# Mutating a nanobody against a bacterial phosphatase-domain protein

Our target is a bacterial phosphotyrosine protein phosphatase I domain-containing protein.

Target sequence: MNLLFICSQNKRRSLTAEKIFNGYNGHRAYSAGTESNSRIKVTPGLLKQADIIFCMEKKHVRRIREKYPDIVDGKKLICLNIHDDYEFMDRELQELLESYVYEYIS

Starting nanobody, numbered sequentially rather than by an antibody scheme: EVQLVESGGGLVQPGRSLTLSCAASGSNFGIRLMGWYRQAPGKQRELVAAIFRTRTSYADSVKGRFTISRDNAKNSIYLQMNSLRPEDTALYYCARLAILTFEAYYWGQGTQVTVSS

The predicted pose of the binder on its target:
């Protein structure tokens, strides 16, 4: 499956998720941010190719539903409720991501 | 830093029972993949039992005799060991495992279990 991970700036949370899940059990992982200064900004193309969209917080869910309603409608969309408290590849962040995402990708 | 502290080891006769406990420090205990390993003299450390949320798994050598459980309110896991055999003699370790790889990366100090007449 194609897995899209979304946070605000795509520097910490969603980029960590991309790193740890890409290639796991044959899945492909991508990441993007909702903010203008993001490493990779969310695009219609990234949303369209995703089989499951994982947002770190509810504000990210709201942002993509508001901006891309036609694409996001009917997509499987999961909110992980992981706040911006972690550095890139933080061990605790990795375990939260793994624990919450595992059942969708195993 | 995560600390794992085992207790409950001892010397018991074959056929008897023993309960191991492991107390973990740190947050988010309920989401952790936890397990018990053992290392017998001259052998490699082996996974005995693991628990992730409510799912459990066991090594074939202990199925039906050992039961892993957890109490999230006490940040603890347990290993109930029944029908103990001399070959269960080992140093038993509590561990926290990576969910995707099943590799342990936090360990307790170990507690000795000796099964002999």
């Amino acid at each position: 499956m194609n897995l899209l991970f979304i946070c605000s700036q795509n520097k910490r949370r969603s980029l960590t998720a991309e790193k740890i899940f890409n290639g796991y059990n044959g899945h492909r992982a991508y990441s993007a941010g909702t903010e203008s200064n993001s490493r990779i900004k969310v695009t219609p193309g990234l949303l369209k190719q995703a089989d499951i969209i994982f947002c770190m917080e509810k504000k990210h869910v709201r942002r993509i539903r508001e901006k891309y309603p036609d694409i996001v409608d009917g997509k499987k969309l999961i909110c992980l409720n992981i706040h911006d408290d972690y550095e890139f590849m933080d061990r605790e962040l990795q375990e939260l991501l793994e624990s919450y995402v595992y059942e969708y990708i195993s | 830093e995560v600390q794992l502290v085992e207790s409950g080891g001892g010397l018991v006769q074959p056929g008897r029972s023993l309960t191991l406990s492991c107390a973990a420090s740190g947050s988010n205990f309920g989401i952790r993949l936890m397990g018990w390993y053992r290392q017998a003299p001259g052998k490699q450390r082996e996974l005995v039992a693991a628990i992730f949320r409510t799912r459990t798994s066991y090594a074939d050598s202990v199925k039906g005799r050992f039961t892993i459980s957890r109490d999230n309110a006490k940040n603890s896991i347990y290993l109930q060991m029944n029908s103990l055999r001399p070959e269960d003699t080992a140093l038993y370790y509590c561990a926290r495992l990576a969910i995707l790889t099943f590799e342990a990366y936090y360990w307790g100090q170990g507690t000795q279990v000796t099964v002999s007449s």

Every structure and outcome here is a computed prediction, untested by experiment.

## Trial 1: I31Q

We begin in the binder's CDR1 with I31Q. Ile31 rests against target Leu96 and Ser99, and its backbone hydrogen-bonds to that serine. Provided I31Q is present, the binder's predicted hold loosens.

Gln31 keeps the backbone bond, adds another to Ser99 and touches target Leu96 and Tyr100, but binder Tyr105 loses its bond to target Glu95. Partly burying a polar amide may cost more than it returns.

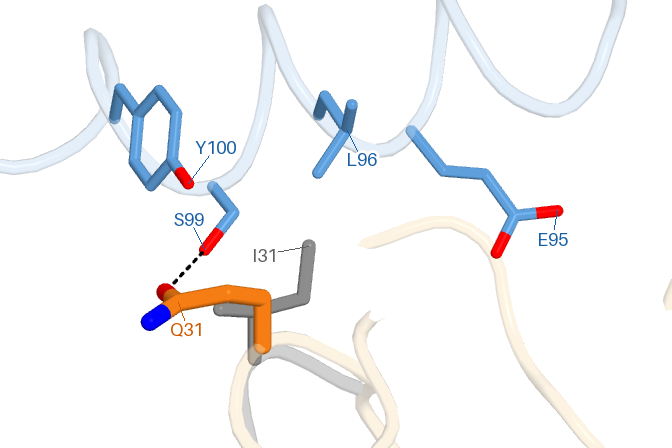
I31Q, with the old side chain gray, the new one orange, and target Glu95, Leu96, Ser99 and Tyr100 blue. The close-ups each come from a single predicted structure, whose polar contacts are dashed; the description keeps to bonds found in a majority of the models.

## Trial 2: R96N+I99N

Now to CDR3. Binder Arg96 forms a salt bridge with target Glu95, while Ile99 lies against target Glu98, Ser99 and Tyr102, its backbone bonded to Glu98. Computationally, the binder carrying R96N+I99N binds far less favorably than the running best.

No reliable binding arrangement emerges. Losing either the charge or the hydrophobic contact could be responsible.

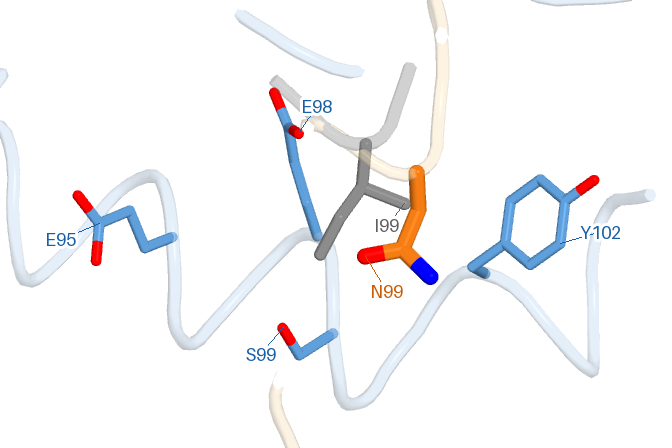
I99N near target Glu95, Glu98, Ser99 and Tyr102.

## Trial 3: I99N

Take I99N alone, replacing the isoleucine beside target Glu98, Ser99 and Tyr102 while keeping binder Arg96. Note that this mutation greatly weakens predicted affinity.

Again the binder cannot be placed with confidence. Asparagine is similar in size but polar, so this spot probably needs a hydrophobic side chain.

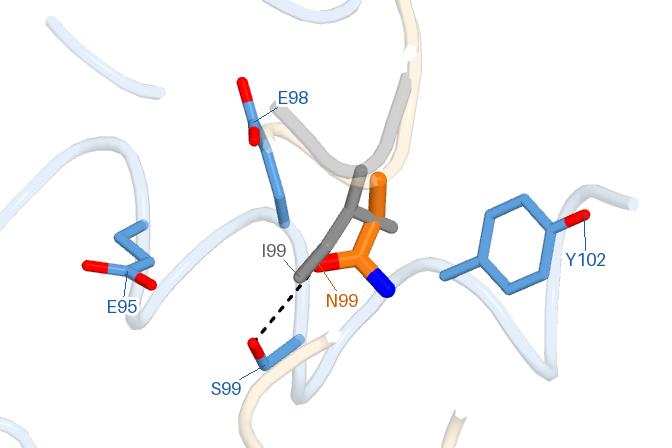
I99N alone, beside target Glu98, Ser99 and Tyr102.

## Trial 4: R53L+L100G+Y105W

Binder Arg53 hydrogen-bonds to target Ser99. Leu100 nestles among target Phe21, Tyr24, Glu98 and Tyr102, and Tyr105 touches target Arg91 and bonds to Glu95. Provided R53L+L100G+Y105W is present, the modelled hold loosens sharply.

We get no trustworthy pose. Glycine would leave the aromatic patch uncovered, though we cannot single it out.

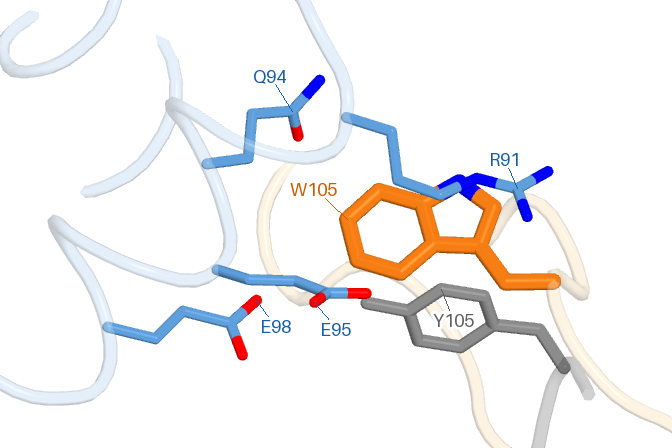
Y105W near target Arg91, Gln94, Glu95 and Glu98.

## Trial 5: R53L

What about R53L alone? This CDR2 arginine bonds to both the backbone and side chain of target Ser99. Computationally, the mutant binds less favorably than the running best.

Leu53 makes no lasting contact, probably because its side chain cannot donate a hydrogen bond.

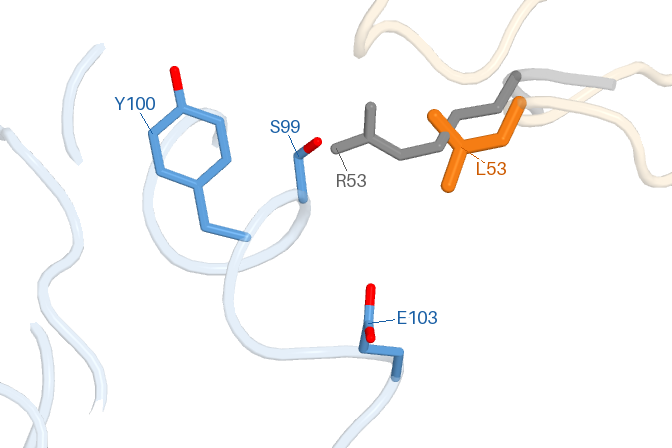
R53L near target Ser99, Tyr100 and Glu103.

## Trial 6: A98R

In CDR3, Ala98 only grazes target Glu98. Note that A98R improves predicted affinity, giving us a new running best.

Arg98 lies against target Glu98, forms a salt bridge with it and hydrogen-bonds to Gln94. These gains apparently outweigh the nearby positive charge of target Arg91, which also loses contact with binder Tyr105.

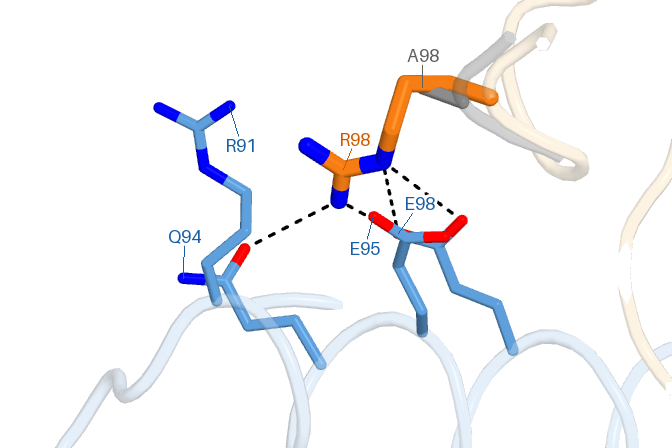
A98R among target Arg91, Gln94, Glu95 and Glu98.

## Trial 7: Y105S

Y105S shrinks the binder tyrosine that bonds to target Glu95. Provided it is present, the predicted hold stays about the same, so the running best keeps tyrosine.

Ser105 preserves that bond, and its backbone bonds to target Arg91. CDR3 gains other contacts while CDR1 loses some, perhaps evening things out.

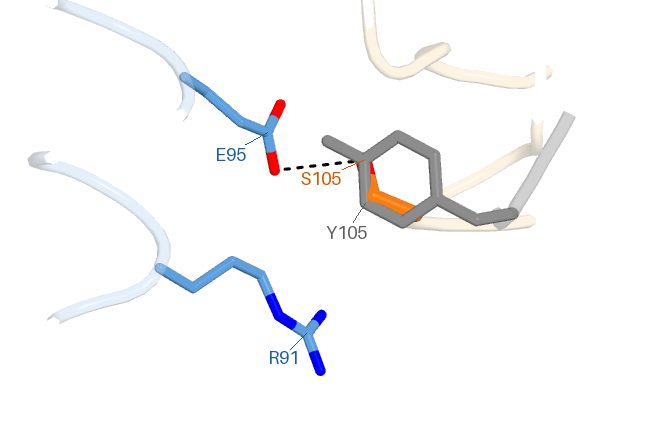
Y105S beside target Arg91 and Glu95.

## Trial 8: R32G

Back in CDR1, Arg32 forms salt bridges with target Glu92 and Glu95. Computationally, the binder carrying R32G compares unfavorably with the running best.

Gly32 has no stable contact, and binder Asn28 and Ile31 let go of target Glu92 and Tyr100, respectively. This acidic patch seems to reward a positive partner.

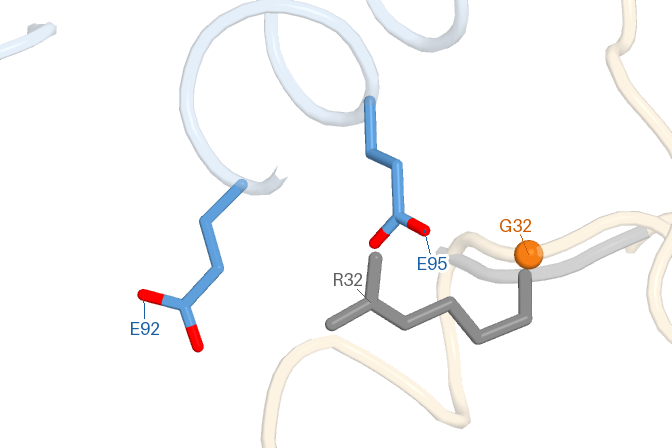
R32G beside target Glu92 and Glu95.

## Trial 9: R32K+L100Y

R32K changes that same partner of target Glu92 and Glu95, while L100Y replaces the leucine among target Phe21, Tyr24, Glu98 and Tyr102. Note that the pair severely weakens predicted affinity.

The binder's placement becomes uncertain. Tyrosine may crowd the patch, or lysine may miss arginine's geometry.

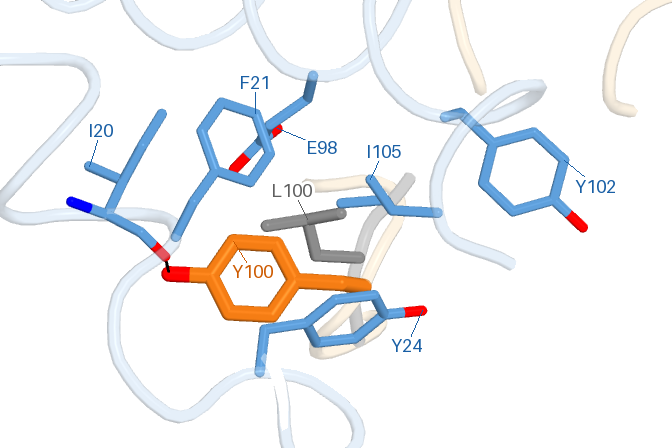
L100Y among target Phe21, Tyr24, Glu98 and Tyr102.

## Trial 10: I31R+I99P+L100R

Binder Ile31 touches target Leu96, Ser99 and Tyr100. Ile99 bonds through its backbone to target Glu98, and Leu100 covers the aromatic patch. Provided I31R+I99P+L100R is present, the expected hold loosens drastically.

No dependable complex appears. Proline lacks a backbone NH, and the arginines put charge at hydrophobic contacts, so any of them could contribute.

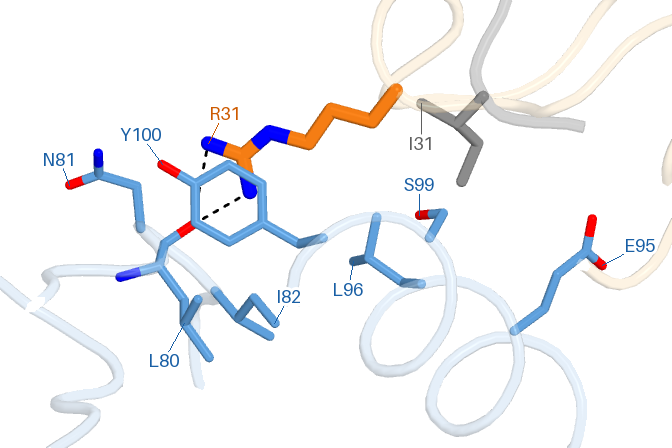
I31R near target Glu95, Leu96, Ser99 and Tyr100.

## Trial 11: I99R+L100R

Binder Ile99 and Leu100 both touch target Glu98 and Tyr102. Computationally, the binder carrying I99R+L100R binds much less favorably than the running best.

We have no credible pose to inspect. Despite the nearby glutamate, this stretch probably prefers nonpolar side chains.

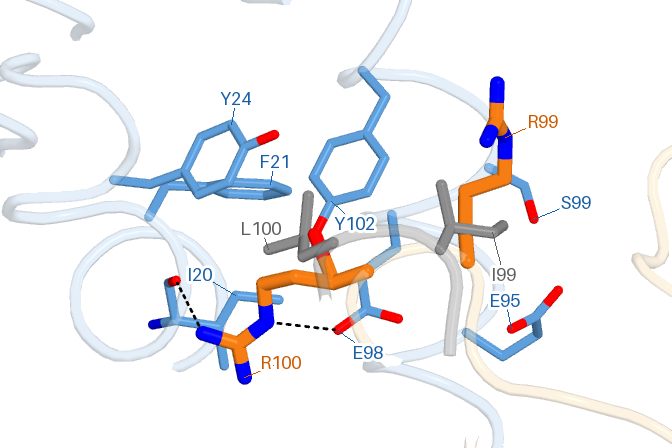
I99R+L100R near target Phe21, Tyr24, Glu98 and Tyr102.

## Trial 12: R96N+L100W

R96N replaces the arginine paired with target Glu95, and L100W enlarges the leucine facing target Phe21, Tyr24 and Tyr102. Note that together they greatly weaken predicted affinity.

The binding geometry is unresolved. Lost charge, excess bulk or both may be the cause.

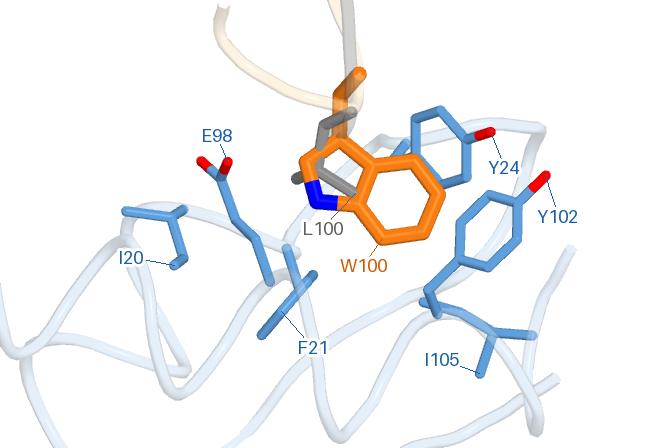
L100W among target Ile20, Phe21, Tyr24, Tyr102 and Ile105.

## Trial 13: I99V+F102W+Y105S

Binder Ile99 touches target Glu98, Ser99 and Tyr102. Binder Phe102 has no regular partner, and Tyr105 bonds to target Glu95. Provided I99V+F102W+Y105S is present, the predicted hold tightens, and we carry all three forward.

Val99 keeps the Glu98 and Tyr102 contacts, Trp102 stays unengaged, and Ser105 bonds to target Arg91 and Glu95. Binder Phe52 and Arg53 now reach target Tyr102 and Glu103, respectively, while CDR1 loses some contacts. Y105S alone changes little, so the gain probably involves at least one of its companions.

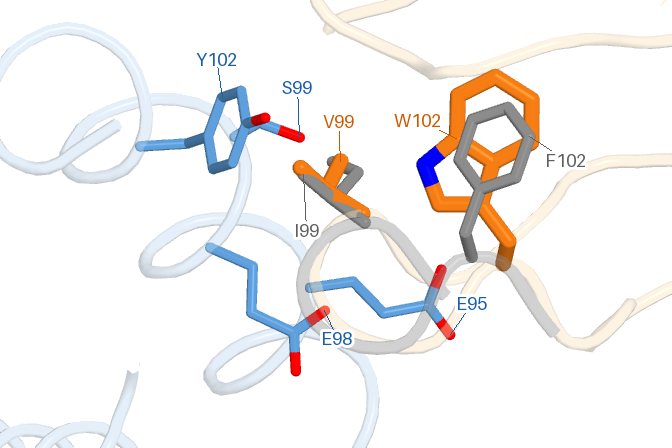
I99V+F102W with target Glu95, Glu98, Ser99 and Tyr102.

## Trial 14: R98Y

Binder Arg98 now bonds to target Gln94, leans on Glu95 and pairs with Glu98. Computationally, the binder carrying R98Y falls far short of the running best.

Tyr98 lies against target Arg91, Glu95 and Glu98, but the salt bridge and hydrogen bond vanish. Filling the space apparently cannot replace them.

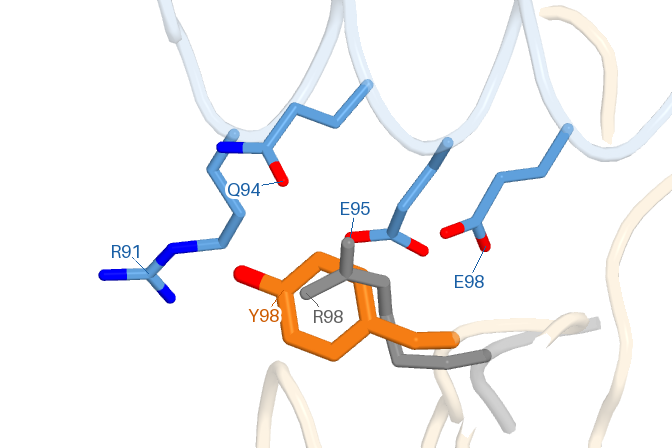
R98Y among target Arg91, Gln94, Glu95 and Glu98.

## Trial 15: I31P+R55K+S105T

Binder Ile31 touches target Ser99 and Tyr100, Arg55 pairs with target Glu103, and Ser105 bonds to target Arg91 and Glu95. Note that I31P+R55K+S105T sharply weakens predicted affinity.

Pro31 keeps the backbone bond to Ser99, but Lys55 disengages, Thr105 loses the Arg91 bond, and binder Val99 leaves target Glu98. These scattered losses may add up, and no single mutation takes the blame.

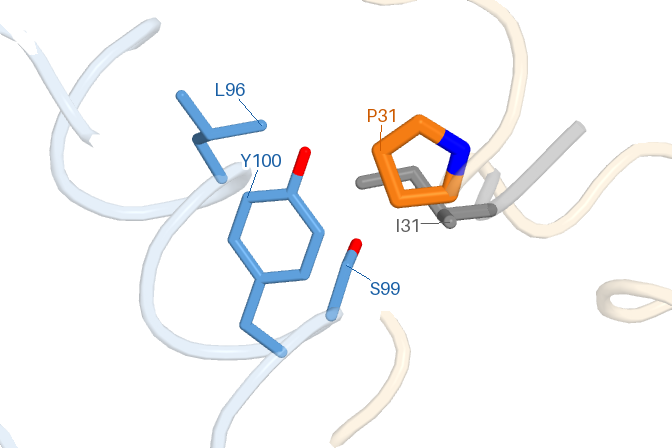
I31P beside target Leu96, Ser99 and Tyr100.

## Trial 16: R32F+F52Y+S105N

Binder Arg32 pairs with target Glu92, Phe52 rests on target Ser99 and Tyr102, and Ser105 bonds to target Arg91 and Glu95. Provided R32F+F52Y+S105N is present, the modelled hold loosens.

Phe32 touches target Glu95 and Ser99, Tyr52 bonds to that serine's backbone, and Asn105 retains Glu95. This probably fails to offset lost salt bridges at binder positions 32 and 55 and lost backbone bonds at 31, 99 and 105.

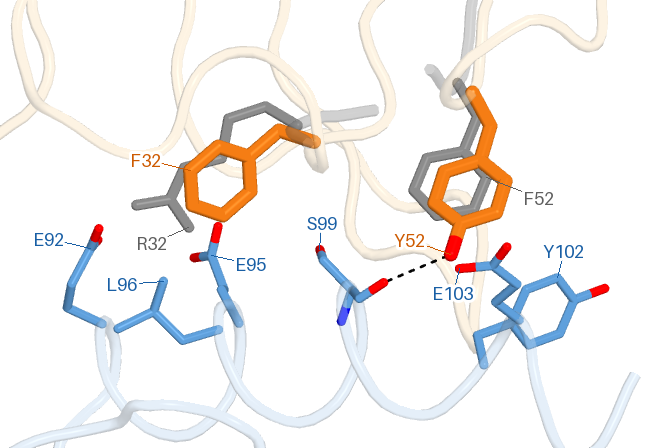
R32F+F52Y near target Glu92, Glu95, Ser99 and Tyr102.

## Trial 17: F52Y+R53Q+R96E

Binder Phe52 touches target Ser99 and Tyr102, Arg53 engages target Ser99 and Glu103, and Arg96 bridges target Glu92 and Glu95. Computationally, the binder carrying F52Y+R53Q+R96E binds far less favorably than the running best.

No convincing pose remains. Repulsion between binder Glu96 and the target's glutamates is plausible, though this trial does not isolate it.

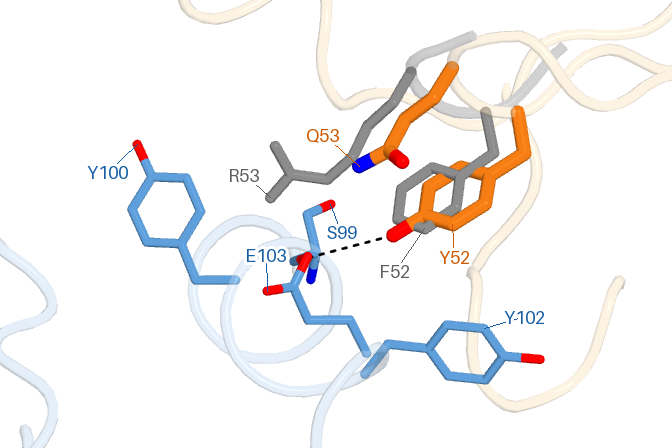
F52Y+R53Q near target Ser99, Tyr100, Tyr102 and Glu103.

## Trial 18: R96K

R96K swaps the arginine bridging target Glu92 and Glu95 for another positive residue. Note that it greatly weakens predicted affinity.

Lys96 reaches only Glu95. Binder Arg32 also picks up that glutamate, but Arg53 and Arg55 lose target Glu103. Arginine's broad, forked tip seems to matter beyond its charge.

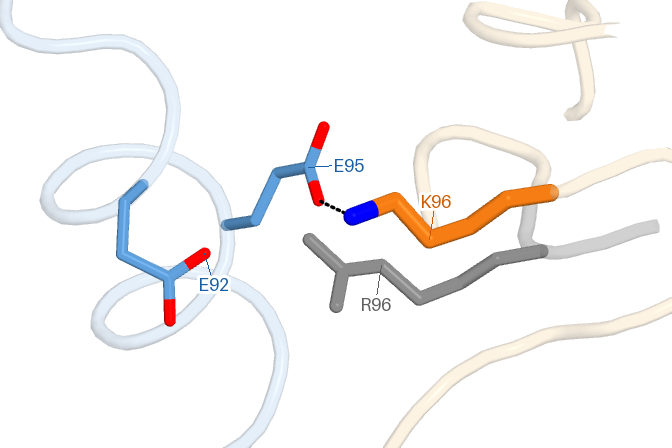
R96K beside target Glu92 and Glu95.

## Trial 19: L33K+R53Y

Leu33 in CDR1 has no persistent target contact, while binder Arg53 bonds to the backbone of target Ser99 and pairs with Glu103. Provided L33K+R53Y is present, the predicted hold tightens, and we keep both.

Lys33 stays unengaged, and Tyr53 preserves the Ser99 bond that leucine lacks. Binder Leu100 regains target Tyr102, but the Glu103 salt bridges disappear. The contacts do not clearly explain the gain, and neither mutation can claim it alone.

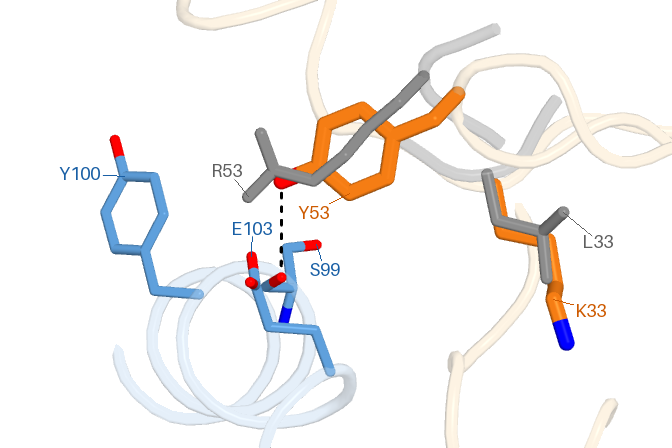
L33K+R53Y with target Ser99, Tyr100 and Glu103.

## L33K+R53Y+A98R+I99V+F102W+Y105S together

These mutations make up our overall best design, which is predicted to bind far better than the starting nanobody.

Final sequence: EVQLVESGGGLVQPGRSLTLSCAASGSNFGIRKMGWYRQAPGKQRELVAAIFYTRTSYADSVKGRFTISRDNAKNSIYLQMNSLRPEDTALYYCARLRVLTWEASYWGQGTQVTVSS

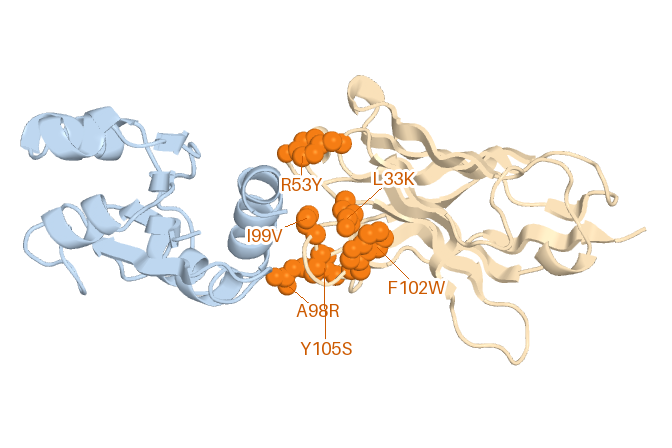
The final complex, with the target pale blue, the binder pale orange and the mutated side chains as orange spheres.

So what does this target want? At its acidic helix, the predictions favor arginines: binder Arg32 facing target Glu92, Arg96 spanning target Glu92 and Glu95, and Arg98 reaching target Gln94 and Glu98.

They also favor modest hydrophobic side chains nearby: binder Ile31 against target Ser99 and Tyr100, valine or isoleucine at binder position 99 against target Tyr102, and Leu100 among target Phe21, Tyr24 and Tyr102. Binder Leu100 and Phe52, which also rests on Tyr102, change only in combinations, so their requirements are less certain.

Hydrogen bonds complete the modelled interface, from tyrosine or arginine at binder position 53 to the backbone of target Ser99, and from serine or tyrosine at 105 to target Glu95.

Within the binder, the predictions steer us away from glutamine at 31, glycine at 32 and leucine at 53, and most strongly from lysine at 96, tyrosine at 98 and asparagine at 99.